Designing an antibody Fv against a DUF6916 protein

The target is a DUF6916 domain-containing protein from Skermanella stibiiresistens: MGVMMICEVVEIDYFQKQIGNIFMAQIGMEQVELRLIRIKEEVRGPRSTRTPFTLTFANPRDDERLERGRYDLVSEEGRKFQEVNLAPQAVRGQIQTYVAFFR

The starting Fv, numbered sequentially along its heavy (H:) and light (L:) chains, is: VH: QVQLVQSGAEVKKPGSSVKVSCKASGGTISTYIISWVRQAPGQGLEWMGGIISFLEDTNYAQKFQGRVTITADESTSTAYMELSSLRSEDTAVYYCARGSVLVKYLSLDVWGKGTTVTVSS VL: QSVLTQPPSVSAAPGQKVTISCSGSSSINDDSSVSWYQQLPGTAPKLLIYDDNKRASGIPDRFSGSKSGTSATLGITGLQTGDEADYYCGTSGSGVLKRLVFGGGTKLTVL

Every structure and binding effect described here comes from computation, and none has been measured.

Q: What does H:T31N + H:I52T + H:L102I do to the starting design?

A: It is predicted to be strongly deleterious. Originally, H:T31 in CDR-H1 rests against target G93 and I95, and H:I52 in CDR-H2 grazes target I37. H:L102 in CDR-H3 touches target P60 and I95 and makes a main-chain hydrogen bond to R35. The variant cannot be placed reliably on the target, so its contacts are unknown. The starting design remains the incumbent, the best so far and the base for the next substitutions.

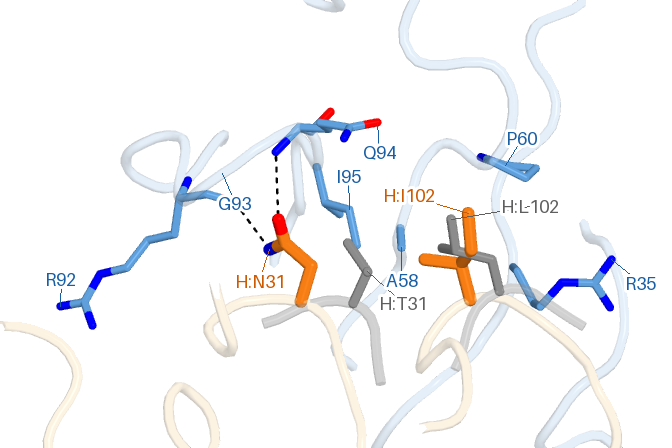
H:L102I and H:T31N near target R35, P60, G93 and I95, with old side chains in gray, new ones in orange and target residues in blue. In every panel, a dashed line is a polar contact in that particular model; a bond that most other predictions lack is treated as absent in the text.

Q: How does H:S30D + H:L102I + H:K104Y fare?

A: This set is also predicted to be strongly deleterious. In the incumbent, H:S30 lies against target R92 and H:K104 hydrogen-bonds to target N21, but the variant has no dependable bound structure. Isoleucine branches closer to the backbone than leucine and may fit poorly beside target P60 and I95, although neither design isolates H:L102I.

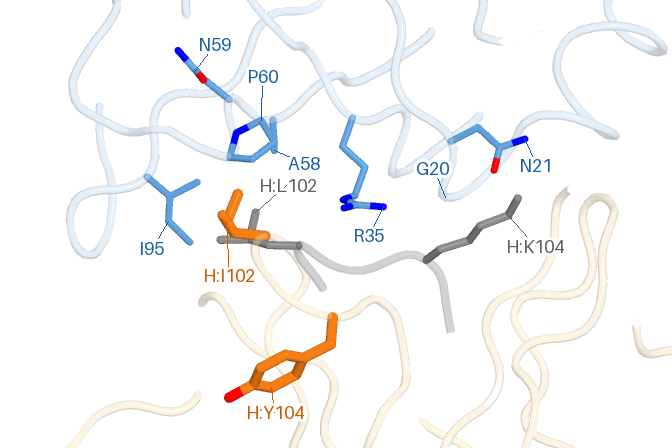
H:L102I and H:K104Y with target N21, R35, P60 and I95.

Q: What about H:T31F + H:D57Y + H:V101L?

A: The predicted effect is highly deleterious. All three substitutions enlarge side chains that already touch the target: H:T31 at G93 and I95, H:D57 at R38, and H:V101 at I37. Crowding is plausible, but the modelled complex is too uncertain to show it.

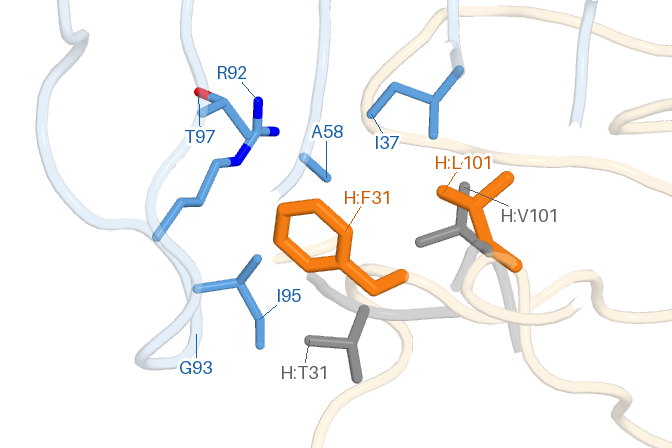
H:T31F and H:V101L beside target I37, G93 and I95.

Q: What follows from H:S30R + H:T31A + H:D57T?

A: A large deleterious effect is predicted, with no trustworthy placement of the Fv. The design adds a positive charge beside target R92 and removes a negative one beside target R38, which may suit these arginines poorly. Alanine also offers target G93 and I95 less surface than threonine.

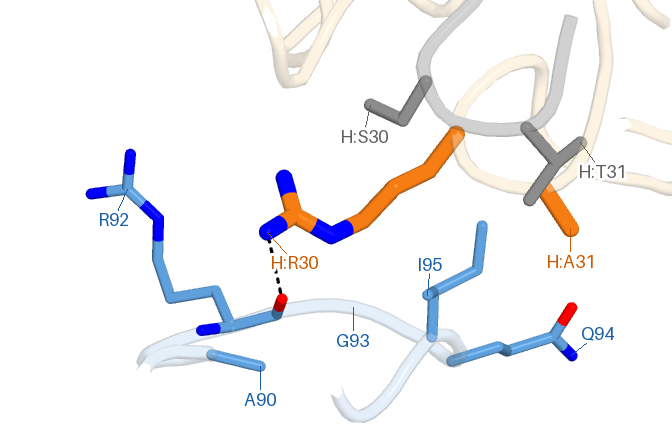
H:S30R and H:T31A near target R92, G93, Q94 and I95.

Q: How does H:S30K + H:I52V + L:G95N compare with the incumbent?

A: It is predicted to be strongly deleterious. Lysine brings a positive charge to the position next to target R92, and valine shortens a side chain that only just reaches target I37. L:G95 in CDR-L3, which skims target Q16 and I19, gains a side chain. Repulsion could contribute, but the new contacts are unresolved.

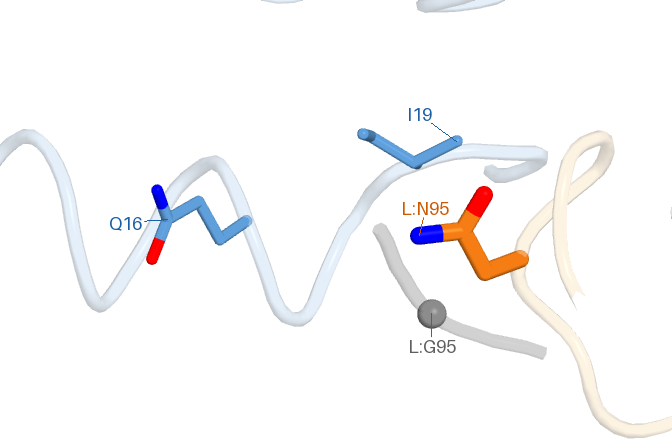
L:G95N, overlaid on the incumbent's pose, with target Q16 and I19.

Q: What happens with H:I33V + H:S107G + L:D31G?

A: The combination is predicted to be deleterious. None of the original residues holds a steady contact with the target, and the variant's placement is uncertain, so contacts do not explain the result. The new glycines might loosen CDR-H3 and CDR-L1.

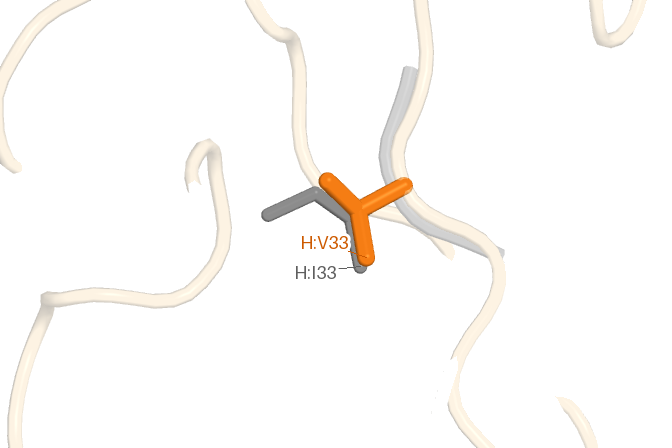
H:I33V, with no target residue near enough to draw.

Q: And H:F54L + H:L55I + H:D57L, all in CDR-H2?

A: Together they are predicted to be highly deleterious. In the incumbent, H:F54 leans on target R92 and T97, while H:L55 meets target I37 and R38 and makes a main-chain hydrogen bond to the latter. H:D57L removes an acid beside that same arginine. Without a reliable model of the variant, the loss cannot be assigned to any one substitution.

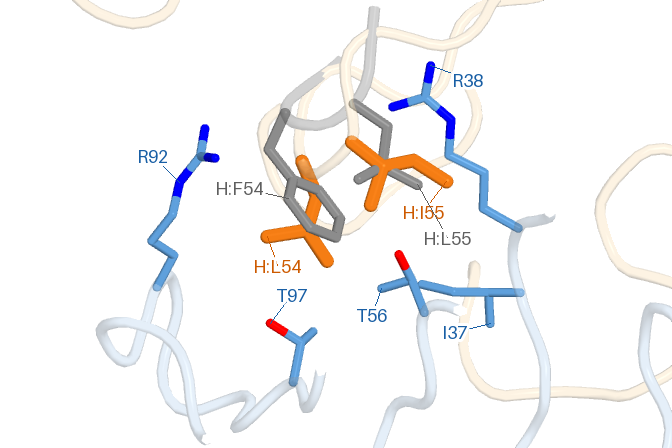
H:L55I and H:F54L with target I37, R38, R92 and T97.

Q: What is the effect of H:I52G + H:L55N + L:S94E?

A: It is predicted to be strongly deleterious. Both heavy-chain substitutions remove hydrophobic surface near target I37, and L:S94E puts a charge where serine brushes target I19. These nonpolar neighbours may be poorly served, though no convincing complex emerges to confirm it.

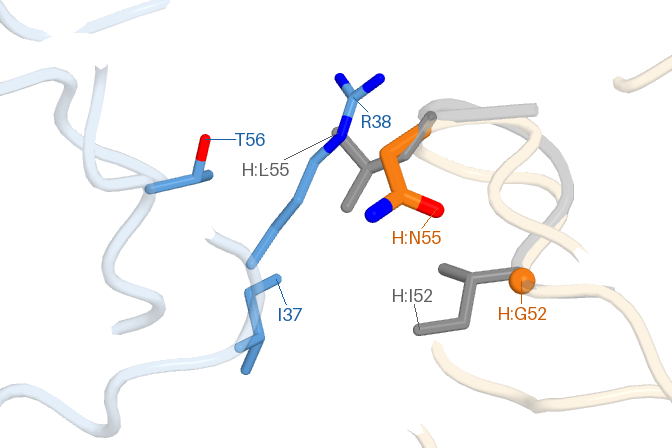
H:L55N and H:I52G, overlaid on the incumbent's pose, near target I37, R38 and T56.

Q: What does H:T31D do?

A: It is predicted to be beneficial, and this design becomes the incumbent. Aspartate keeps threonine's contacts with target G93 and I95, and now also touches Q94 and hydrogen-bonds to its backbone. A carboxylate is a good acceptor for a loop's exposed amide groups, which probably explains the gain. CDR-H3 adds contacts too, with H:V101 reaching target I95 and H:L102 reaching target A58 and N59.

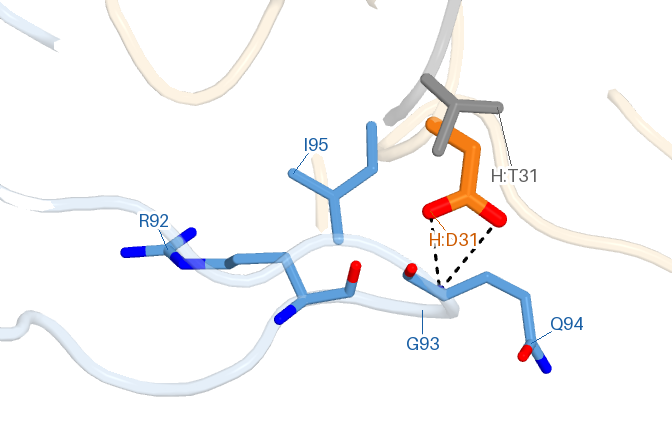
H:T31D beside target R92, G93, Q94 and I95.

Q: With H:D31 in place, how does H:F54L + H:G99S + L:S33G fare?

A: The predicted effect is beneficial, and all three substitutions carry forward. H:L54 sits against target I95 and T97, where phenylalanine meets R92 and T97. The other two positions have no lasting target contact before or after.

Elsewhere, H:D57 forms a salt bridge with target R38 and L:S94 hydrogen-bonds to the backbone of target I19, while H:V101 loses target I95. The new polar contacts may account for the gain, but no single substitution can be credited. H:F54L also appears in the rejected CDR-H2 set, so a combination's outcome need not hold for each member.

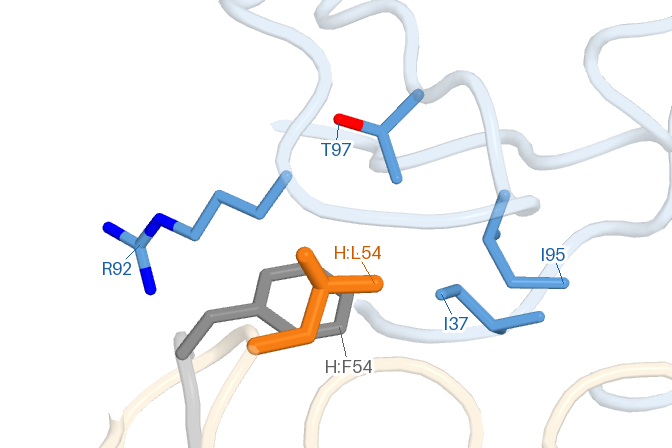
H:F54L among target I37, R92, I95 and T97.

Q: What comes of adding H:I33V + H:L55W + L:D52N?

A: This set is predicted to be beneficial and joins the incumbent. Tryptophan keeps leucine's contacts with target I37 and R38 and extends to T56, although the main-chain hydrogen bond to R38 disappears. Its broad ring may cover these strand residues more fully.

Next door, H:L54 leaves target I95 and T97 for R92, where it makes a main-chain hydrogen bond, and H:L102 loses target N59. Positions H:33 and L:52 make no steady target contact with either residue, but could contribute indirectly.

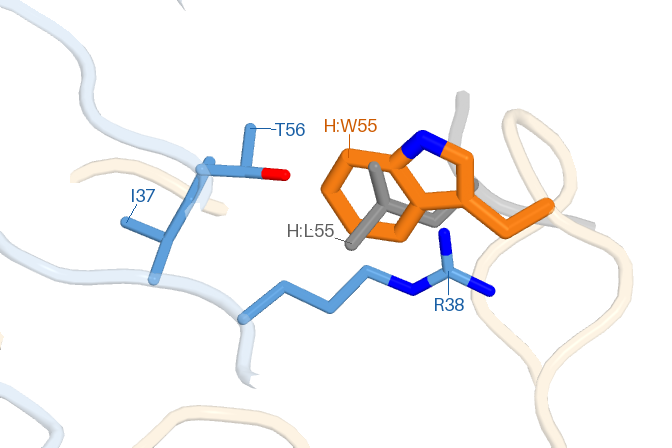
H:L55W with target I37, R38 and T56.

Q: How does H:L54D + H:D57E + H:L102Q turn out?

A: It is predicted to be strongly deleterious. The leucines lying against target R92 and against target P60 and I95 both become polar, and the acid paired with target R38 grows longer. Lost hydrophobic packing is a reasonable guess, though the variant's binding geometry is unclear.

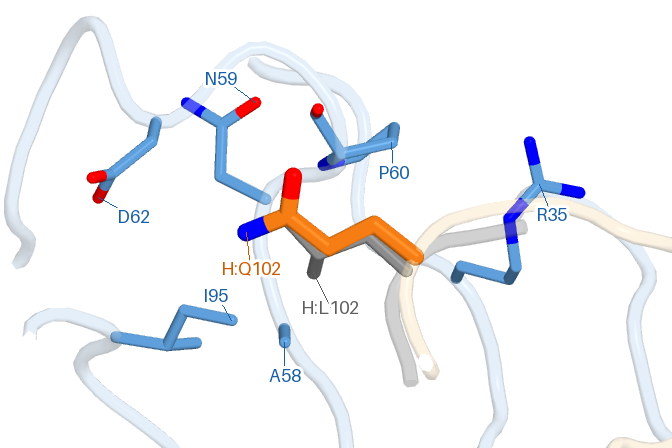
H:L102Q, overlaid on the incumbent's pose, near target R35, P60 and I95.

Q: What does H:S30Q change?

A: It is predicted to be neutral, so the incumbent keeps its serine. Glutamine rests against target R92 as serine does, and its extra length brings no new interaction.

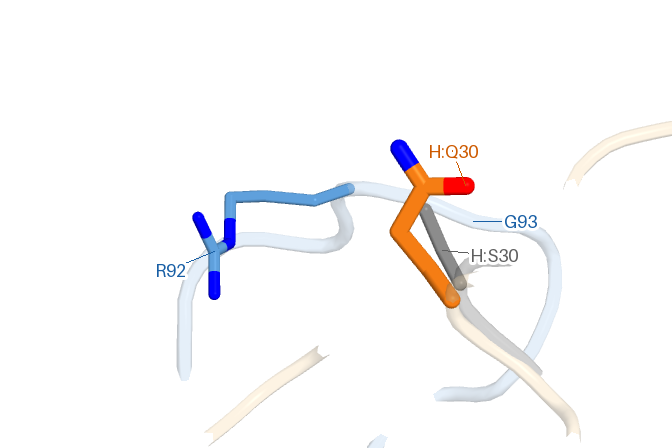
H:S30Q beside target R92 and G93.

Q: What about H:S30N + H:S53N + L:S94D?

A: The prediction is strongly deleterious. H:N30 stays against target R92 and adds a hydrogen bond to its backbone, and H:N53 grazes that arginine, where serine has no steady contact. However, L:D94 loses serine's hydrogen bond to the backbone of target I19 and keeps only a faint contact. A serine hydroxyl can donate a hydrogen bond, which a charged aspartate side chain cannot. That loss may outweigh the gains, though the substitutions are not tested separately.

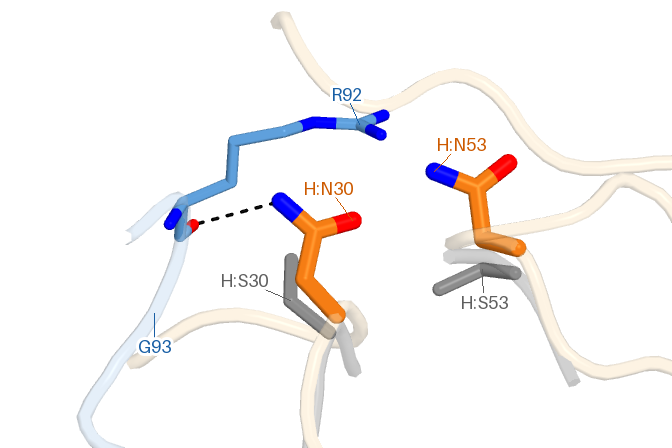
H:S30N and H:S53N near target R92 and G93.

Q: How does H:L54Q + H:W55E + L:G95L compare?

A: It is predicted to be highly deleterious. Glutamate replaces the ring covering target I37, R38 and T56, glutamine replaces the leucine against target R92, and leucine adds bulk where glycine skims target I19 and G20. Lost packing and crowding are both possible, but the Fv cannot be positioned with confidence.

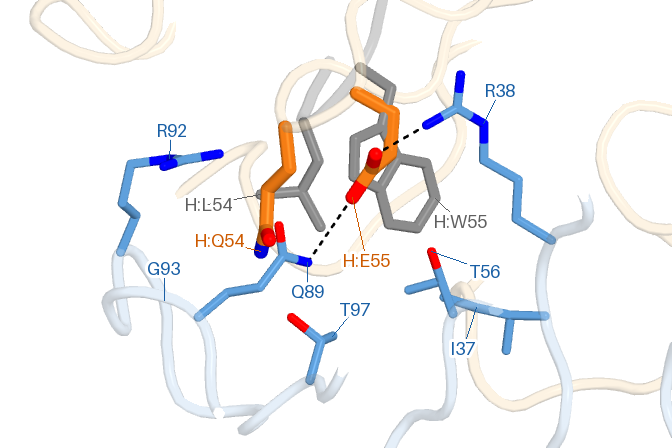
H:W55E and H:L54Q with target I37, R38, T56 and R92.

The best design overall carries H:T31D + H:I33V + H:F54L + H:L55W + H:G99S + L:S33G + L:D52N. It is predicted to be far better than the start, and its interface is modelled with confidence.

Its sequence is: VH: QVQLVQSGAEVKKPGSSVKVSCKASGGTISDYVISWVRQAPGQGLEWMGGIISLWEDTNYAQKFQGRVTITADESTSTAYMELSSLRSEDTAVYYCARSSVLVKYLSLDVWGKGTTVTVSS VL: QSVLTQPPSVSAAPGQKVTISCSGSSSINDDSGVSWYQQLPGTAPKLLIYDNNKRASGIPDRFSGSKSGTSATLGITGLQTGDEADYYCGTSGSGVLKRLVFGGGTKLTVL

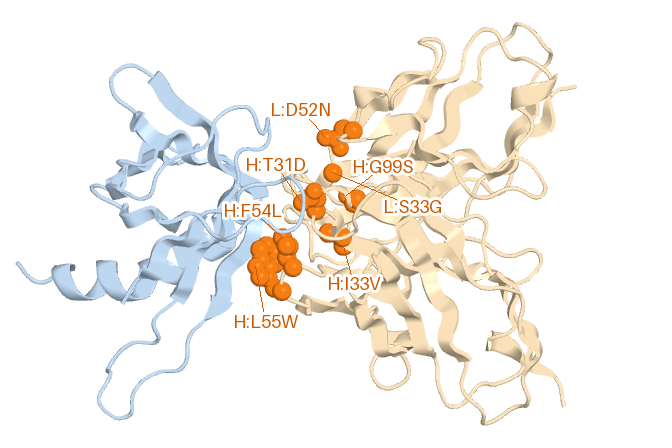
The whole final complex, with the target in pale blue, the binder in pale orange and side chains that differ from the start as orange spheres.

Against this target, the predictions favor aspartate at H:31, where it hydrogen-bonds to the backbone of target Q94 and I95. This is the only gain traced to a single substitution. Nearby, target R92 is held by H:S30, H:L54 and a salt bridge from framework residue H:E74, with glutamine tolerated at H:30.

On the target's strands, the favored arrangement is a large aromatic at H:55 over I37, R38 and T56, with aspartate at H:57 pairing with R38. It also retains leucine at H:102 against target P60 and I95, with its main-chain bond to R35, and hydrogen-bond donors at H:K104 for target N21 and L:S94 for the backbone of target I19.

The predictions disfavor designs with a positive charge at H:30, polar replacements at H:54, H:55 or H:102, an acid at L:94, or added bulk at L:95. Each of these warnings comes from combined substitutions, so it applies more firmly to the set than to any one position.